The surface this antibody Fv covers is made mostly of loops, with a short stretch of helix at one edge. It belongs to a VOC domain-containing protein from the leotiomyceta fungi and mixes acidic side chains, hydrophobic patches and exposed backbone. Every structure and outcome here is computed, and none has been measured.

Target: MVADFDQPAAKVISPLKLAHVVLRTNNFEPMVKYYKDFLGAHVIYENSFLAFMSYDDEHHRLAIAAVPGTKPKDVKTCGLEHTAFTFDSLHDLLLSYRQRKFKGIEPLWPVNHGPTTSIYYRDPDGNMIETQVDNFETAEEATSFMNSKYFAENPIGTDFDPEDLINRLNAGANEKDLKVRVEIGPRSMPDFD

Starting design: VH: QVQLVESGGGVAQPGRSLRLSCAASGFDFFWSAMHWVRQAPGKGLEWVAGIGAGNSGEYYTDSVKGRFTISRDNSRSTLYLDINSLRAEDTAVYYCARPADSPGNYGFDLWGLGTLVTVSS VL: DIQVTQSPSSLSAFVGDRVTITCRASQGIGKYLNWYQQKPGRAPKLLISSASRLARGVPSRFTASGSGTHFTLTISSLQPEDFATYYCQQVYDSGNKAFGGGTKVDIK

Computed backbone of the complex, before any changes:
């Protein structure tokens, strides 16, 4: 029987997936170029104020919109804190970091959060972007770590050097070992501004 | 002016309790981890306790577990150390300290001037 | 618990001398080691983070190196303001931010 449209439910039916994100900008051409390079994306549609781009089989994952009257970003107002993109492996995360570096795109903050090994960036408008790989094979293992004393003491993470991980990976280190977070206890959130 | 100012030190008898305070200003206290480090007269530095950003978790050196409590009041930008069951070996200058807020740096880059606790029998 | 041991516990030197202070960890701690300078009656001051990274405003005559279990702090040409006690600190173990015993550098 099809669900009754007129009946209340304890839970709303969940969406299948996140389709796309749209970024408003007053800096159109640099933003479009940045995300093409950043994601290895191609433009699906573009005119003078709107660009749709994708990196997979979705008709668009990101849109850049030059809306008249758009002001510069203010990081202290409510809004989206960051977007996040997952890679299949630590190898691919680090490869994308090197490919971005060759294009002049430098990371803001490489950090092992515990559940993920992440590299953060900031786009030309100042929006934060996370790239990451899962550190655990299952959601249950990740949850167990998040319930541990180590996560309670340091819910922020432990910073790393991507070049060090690349060198160790090239020397034959196991990816699982490279994803283990060094436990440094309480630390402060970095100030990027 | 980025600074930390400790208070609440003084002379106390063994077995008594004392609360140390550390007033923070000039930085984002909520997102900072905070630590206490002590130094007995003529001795080296000893890390005592730490508390995570926000109020995410607490950790203590073994010699003070069960007697000391670290806490924070984020609305007042103030760190506390409650010292219970004072012992003679707790006599020290107590510093509050902040780990650095730059990537890759876990050094304590900001310290208070310290407050002296003297436990006399 | 990870222990850190400093040597020497004290030394005397002339202005202009090159001095080296050693910190040894009881197990491998990567580069999770800091160095501090402390003058009498003063709070410690961070000199070095991450084994070799100079803190802001620290003169270039200070250098540090090491990884794993062996770490050094070197002052290439000792200045009058460098006479102090120096401490290393490991930050590898979440539950133990152990400081070394200190190295007092005195005027000869």
């Amino acid at each position: 029987m099809v669900a009754d449209f007129d009946q209340p439910a304890a839970k709303v039916i969940s969406p299948l997936k996140l389709a796309h994100v749209v970024l408003r900008t007053n800096n159109f051409e640099p933003m479009v170029k940045y995300y093409k390079d950043f994601l290895g994306a191609h433009v699906i549609y573009e005119n003078s104020f709107l660009a749709f781009m994708s990196y997979d089989d979705e008709h668009h994952r990101l849109a850049i919109a030059a809306v008249p009257g758009t002001k510069p970003k203010d990081v202290k107002t409510c809004g989206l804190e960051h977007t996040a993109f997952t890679f299949d492996s630590l190898h691919d995360l680090l490869l994308s970091y090197r490919q971005r570096k060759f294009k002049g795109i430098e990371p803001l903050w490489p950090v092992n959060h515990g559940p993920t090994t992440s590299i953060y960036y900031r786009d030309p408008d100042g929006n934060m972007i996370e790239t990451q790989v899962d550190n655990f094979e299952t959601a249950e293992e990740a949850t167990s770590f998040m319930n541990s004393k180590y996560f309670a003491e340091n819910p922020i993470g432990t910073d790393f050097d991507p070049e060090d991980l690349i060198n160790r990976l090239n020397a034959g280190a196991n990816e699982k070992d490279l994803k283990v977070r060094v436990e440094i206890g309480p630390r402060s959130m970095p100030d990027f501004d | 002016q980025v600074q930390l100012v400790e208070s609440g030190g003084g002379v106390a008898q063994p077995g008594r309790s004392l609360r140390l305070s550390c007033a923070a200003s000039g930085f984002d206290f909520f997102w900072s981890a905070m630590h206490w480090v002590r130094q007995a007269p003529g001795k080296g530095l000893e890390w005592v306790a730490g508390i995570g950003a926000g109020n995410s978790g607490e950790y203590y050196t073994d010699s003070v577990k069960g007697r000391f409590t670290i806490s924070r009041d984020n609305s007042r930008s103030t760190l506390y150390l409650d010292i219970n069951s004072l012992r003679a070996e707790d006599t020290a200058v107590y510093y509050c300290a902040r780990p650095a807020d730059s990537p890759g740096n876990y050094g304590f880059d900001l310290w208070g001037l310290g407050t002296l606790v003297t436990v006399s029998s | 618990d990870i222990q850190v041991t400093q040597s020497p516990s004290s030394l005397s030197a002339f202005v202009g001398d090159r001095v080296t202070i050693t910190c040894r960890a009881s197990q491998g701690i990567g580069k999770y080691l800091n160095w501090y300078q402390q003058k009498p009656g003063r709070a410690p001051k961070l000199l070095i983070s991450s084994a070799s990274r100079l803190a802001r405003g620290v003169p270039s005559r200070f250098t540090a190196s090491g990884s794993g279990t062996h770490f050094t702090l070197t002052i290439s040409s000792l200045q009058p303001e460098d006479f102090a006690t120096y401490y290393c600190q490991q930050v590898y173990d979440s539950g133990n931010k152990a400081f070394g015993g200190g190295t007092k550098v005195d005027i000869k």

Binder residues are marked HC (heavy chain) or LC (light chain), and unmarked residues are the target's. Numbering runs sequentially along each chain, not by an antibody scheme. Each mutant is built from, and compared with, the current lead, initially the starting design.

What happens with HC Y106S/LC S94D? The predicted effect on affinity is strongly negative, and the mutant cannot be placed reliably on the target. In the starting design, HC Y106 in CDR-H3 lies against D159, I184 and R187 and hydrogen-bonds to the D159 backbone, while LC S94 in CDR-L3 bonds to E153 and the E183 backbone. Losing the ring and putting an acid between glutamates could both hurt. The starting design stays.

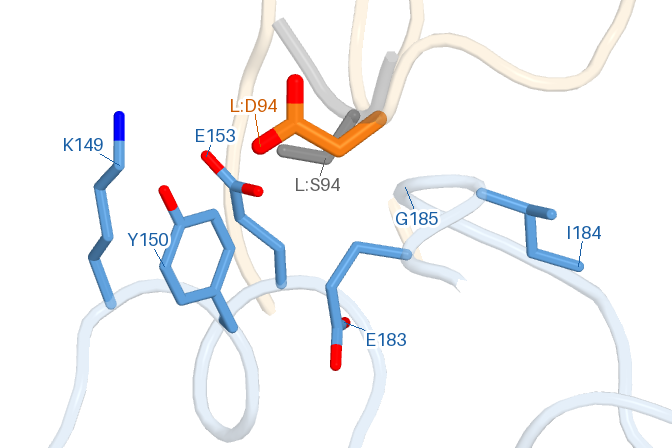
LC S94D near E153, E183 and I184, with the old side chain gray, the new one orange and target residues blue. Dashes in these pictures mark polar contacts in a single prediction; the text counts only contacts that most of the models share.

How does HC G104F/LC V91R fare? It is expected to enhance affinity and becomes the current lead. In CDR-H3, HC F104 keeps the glycine's backbone bond to D159 and adds a ring against D159, F160 and D161. In CDR-L3, LC V91 only grazed E183 and I184, whereas arginine hydrogen-bonds to the backbone of I184 and P186, although LC K97 loses its bond to I184. Either edit could supply the gain.

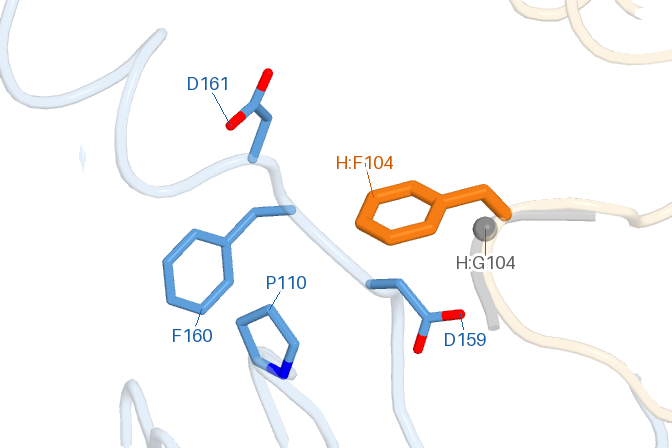
HC G104F beside P110, D159, F160 and D161.

What about HC Y106F/LC S94T? Predicted affinity is essentially unchanged, so the lead stands. Without its hydroxyl, HC F106 stops hydrogen-bonding to D159 but still rests on I184 and R187. LC T94 gives up the bond to E153, keeps the backbone pairing with E183 and meets G185. A new bond from LC Y32 to the D159 backbone may offset the losses.

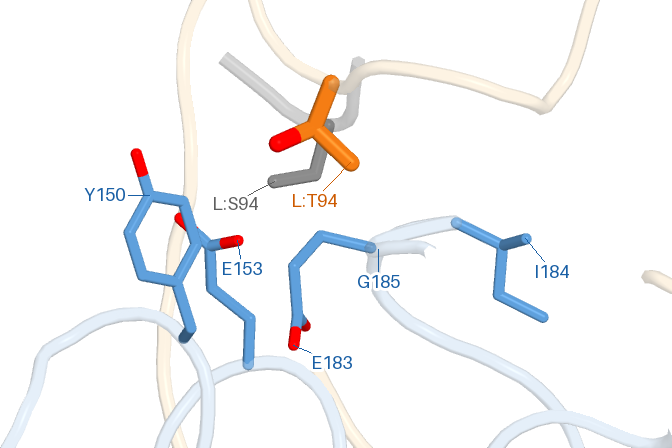
LC S94T near E153, E183 and G185.

How does HC G57P/HC Y106F compare? This mutant is expected to reduce affinity and is set aside. The phenylalanine again keeps the ring contacts without the hydrogen bonds. In CDR-H2, proline presses on A152, which glycine only brushed, and neighboring HC S56 loses both its bond to the A152 backbone and its contact with P155. Since HC Y106F was tolerated in the previous pair, suspicion falls on the rigid proline.

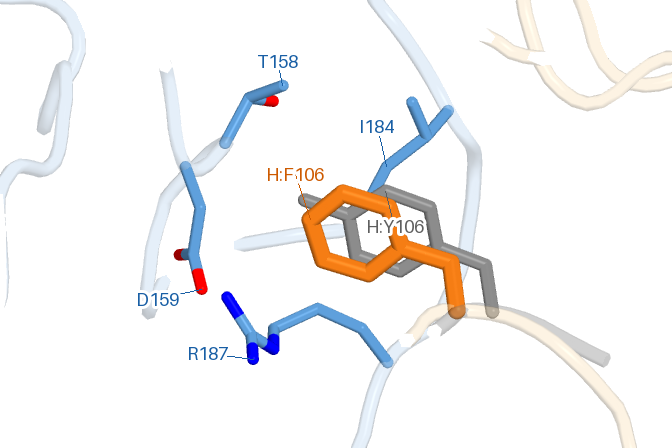
HC Y106F among T158, D159, I184 and R187.

What does LC K97R do alone? The predicted effect is neutral, and the lysine stays. Neither side chain holds a lasting contact with the target from this CDR-L3 position, so exchanging one positive charge for another probably has little to act on.

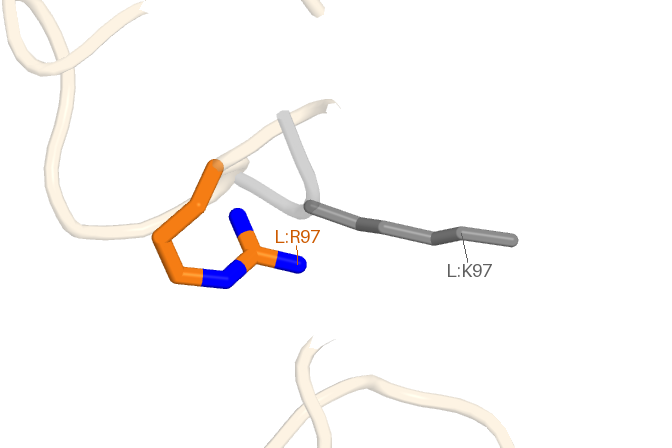
LC K97R, with no target residue near enough to be drawn.

Where does HC S56R/LC Y32W lead? It is expected to reduce affinity sharply, leaving no dependable model of the complex, and is dropped. In the current lead, HC S56 bonds to the A152 backbone and touches P155, while LC Y32 in CDR-L1 sits against T158, V182 and I184. Both replacements are larger, so crowding at either site is plausible.

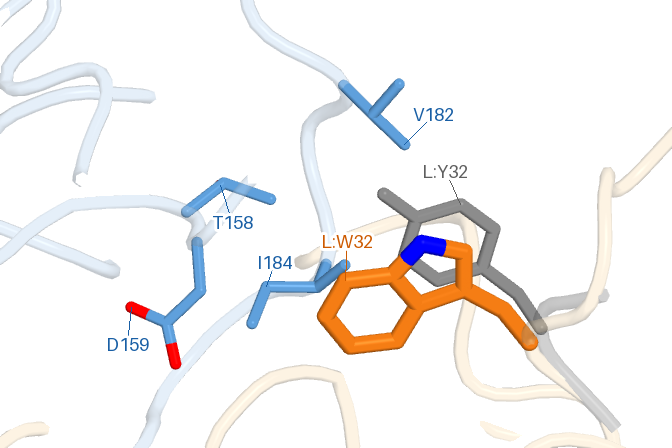
LC Y32W, laid onto the earlier design's pose, beside T158, D159, V182 and I184.

What comes of HC G50A/LC S94N? The predicted effect is negative, and neither edit is kept. The alanine, in CDR-H2, turns a faint contact with P186 into a closer one. LC N94 touches G185 but loses the serine's bonds to E153 and E183. Those losses may matter, or the added methyl may crowd P186.

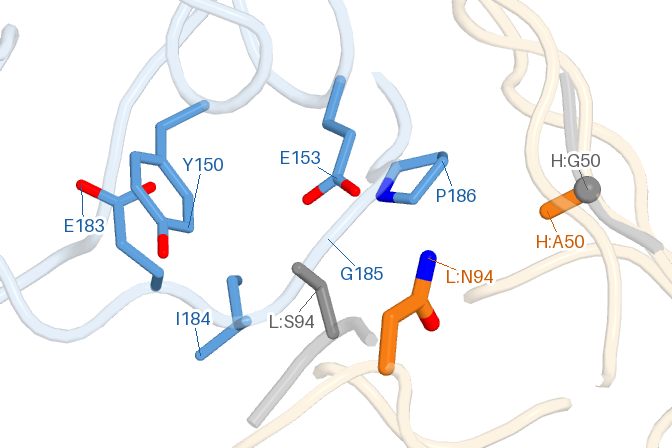
LC S94N and HC G50A near E153, E183, G185 and P186.

And HC Y59N by itself? It is expected to enhance affinity and joins the current lead. The CDR-H2 tyrosine bonded to the K149 backbone and leaned on E153, while asparagine only skims them. The benefit belongs to this edit, but the contacts do not explain it.

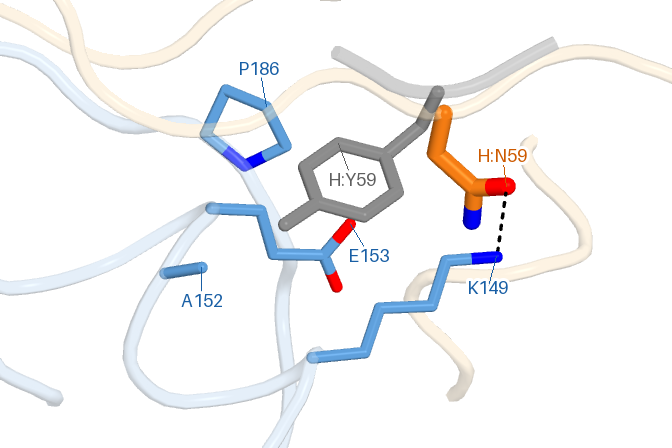
HC Y59N near K149, A152 and E153.

What follows from LC Y92M? Affinity is predicted to stay about level, so the tyrosine remains. Methionine covers V182 from CDR-L3 as the ring did, although LC S94 loses its backbone pairing with E183. This hydrophobic contact apparently does not require an aromatic side chain.

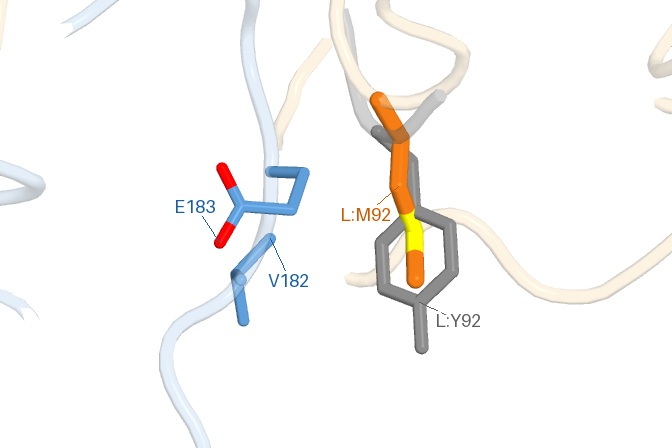
LC Y92M beside V182 and E183.

How does HC G57A/LC Y92Q turn out? The predicted effect is negative, and the lead is unchanged. HC A57 keeps the backbone bond that glycine makes to A152 in the current lead and adds contact with A152 and E153. LC Q92 still reaches V182. The contacts show no clear loss, though alanine might restrict the loop and polar glutamine may suit valine poorly.

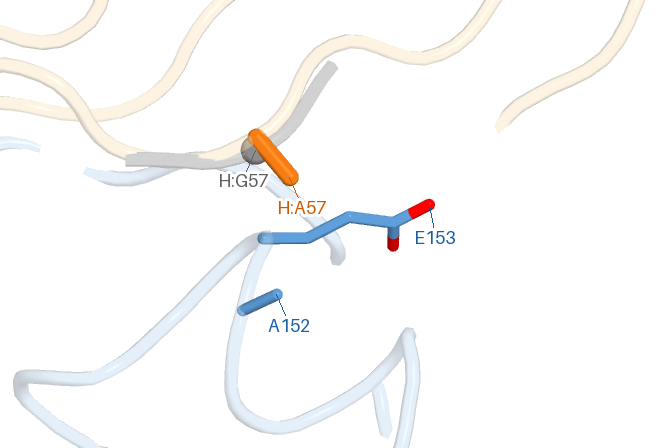
HC G57A beside A152 and E153.

What is the result of HC G52H/HC E58K, both in CDR-H2? The pair is expected to reduce affinity and is not carried forward. HC G52 lay just within reach of E153 and P186, whereas histidine settles against P155 and I156, and HC S56 loses its own contact with P155. HC K58 stays as marginal to E153 as the glutamate was, so the charge reversal yields no salt bridge. The histidine may be displacing its neighbor.

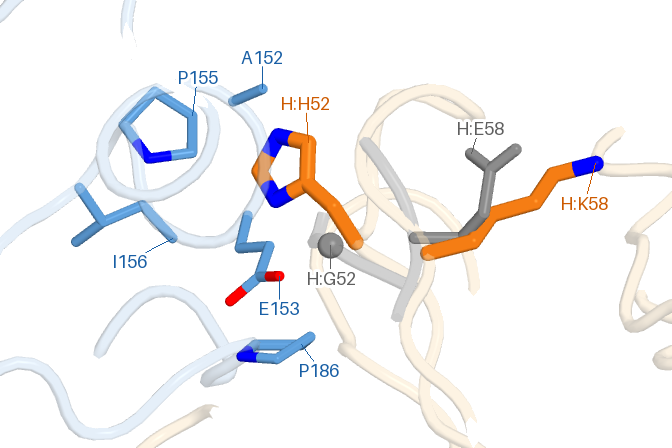
HC G52H and HC E58K near E153, P155 and I156.

What does HC S56R/HC Y106N bring? Predicted affinity falls, so the lead holds. HC R56 leaves P155 and only brushes A152. HC N106 loses the tyrosine's hold on D159 and R187 and scarcely reaches I184, while HC F104 slips off the D159 side chain. Both sites lose contact, so either edit could be responsible.

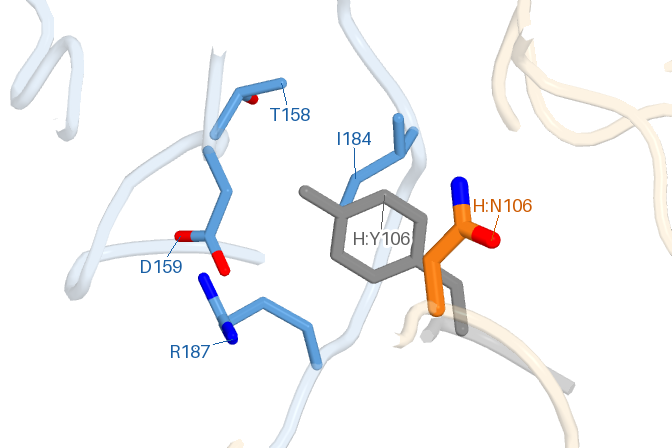
HC Y106N among T158, D159, I184 and R187.

How about HC D101W/LC K97W? The predicted effect is negative, and both edits are discarded. In CDR-H3, HC W101 removes a close approach of like charges with D191, retains the backbone pairing there and adds contact with S188. LC W97 spreads over I184, G185 and P186, where lysine made little contact. The contacts look favorable and do not account for the outcome.

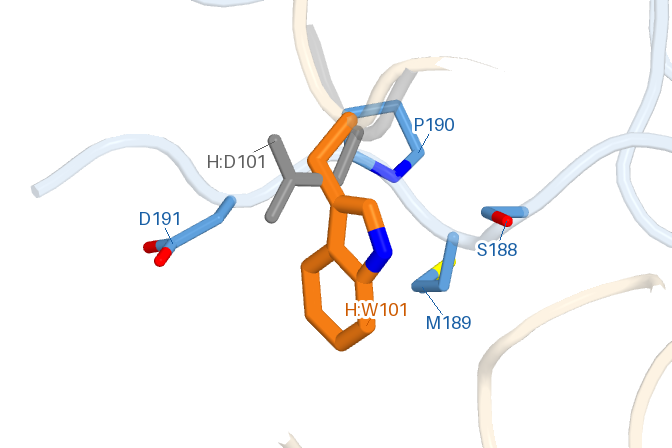
HC D101W beside S188, M189, P190 and D191.

What changes with HC G57F/HC D101Q? This mutant is expected to reduce affinity, leaving the lead in place. HC F57 lies across K149, A152 and E153 but forfeits the backbone bond to A152, and HC S56 comes away from P155. HC Q101 removes the charge conflict with D191 and keeps the backbone pairing, but loses the side-chain contact. Every mutant replacing HC G57 has fared worse, which suggests the loop prefers glycine, though each carried another edit.

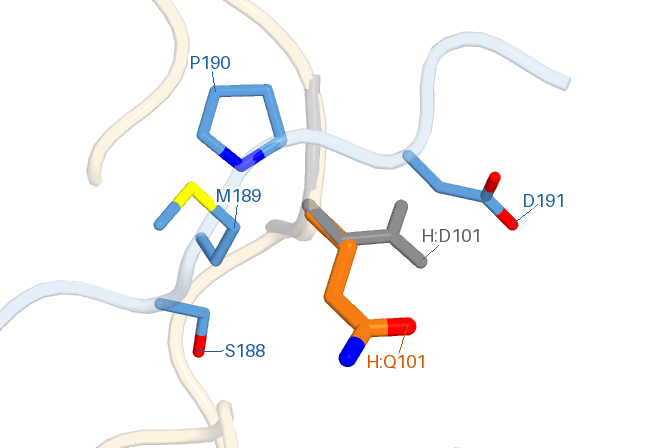
HC D101Q near S188, P190 and D191.

What do HC P103F/HC F104M do together in CDR-H3? The predicted effect is positive, and this mutant becomes the current lead. Proline touched W109, P190 and F192, while HC F103 lies against W109, P110 and D159. HC M104 keeps the backbone bond to D159 and contact with D159 and F160, releasing P110 and D161. The flexible methionine may make room for the new ring, but the edits are not tested apart.

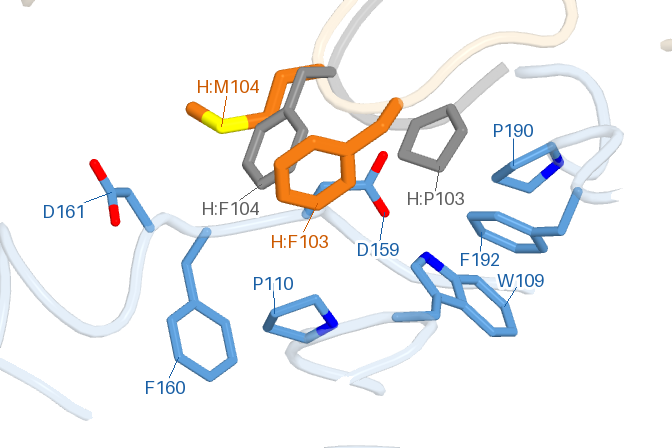
HC P103F and HC F104M among W109, P110, D159, F160 and P190.

That mutant is the best design overall. It differs from the start by HC Y59N/HC P103F/HC G104M/LC V91R, its interface is confidently modelled, and its predicted affinity is far better.

Final design: VH: QVQLVESGGGVAQPGRSLRLSCAASGFDFFWSAMHWVRQAPGKGLEWVAGIGAGNSGENYTDSVKGRFTISRDNSRSTLYLDINSLRAEDTAVYYCARPADSFMNYGFDLWGLGTLVTVSS VL: DIQVTQSPSSLSAFVGDRVTITCRASQGIGKYLNWYQQKPGRAPKLLISSASRLARGVPSRFTASGSGTHFTLTISSLQPEDFATYYCQQRYDSGNKAFGGGTKVDIK

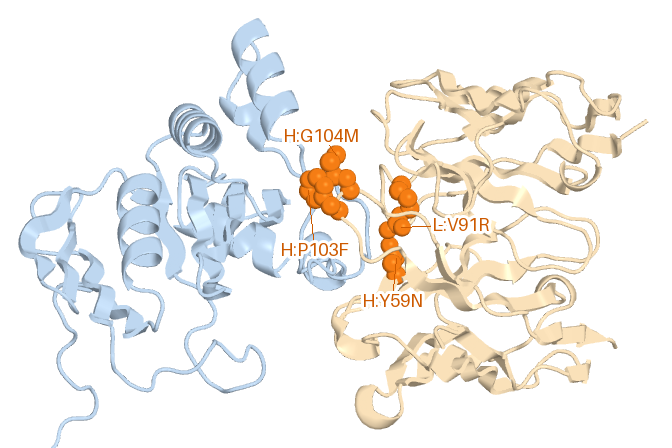
The whole final complex, with the target pale blue, the binder pale orange and side chains that differ from the start as orange spheres.

What does this target want from a binder? The predictions favor one that follows the backbone of the loop from V182 to D191. HC W31, HC A33, HC H35, HC P99 and HC D101 all hydrogen-bond along it, though only the last was varied. LC R91 supplies a long hydrogen-bond donor to I184 and P186, and a small hydroxyl-bearing residue suits LC 94, beside E153 and E183.

Around W109, P110, D159 and F160, the predictions favor hydrophobic bulk, with phenylalanine at HC 103 and methionine at HC 104. They also favor an aromatic ring at HC 106 against I184 and R187, tyrosine at LC 32, and tyrosine or methionine at LC 92 over V182. Near A152 and E153, they favor compact residues: serine at HC 56, glycine at HC 57 and asparagine at HC 59.

The edits to avoid, on evidence from paired changes, are added bulk at HC 50, HC 52, HC 56 or HC 57, small polar residues at HC 106, aspartate or asparagine at LC 94, and tryptophan at LC 32. Neither extra contact nor removal of the like-charge pair at D191 is enough to ensure better predicted affinity.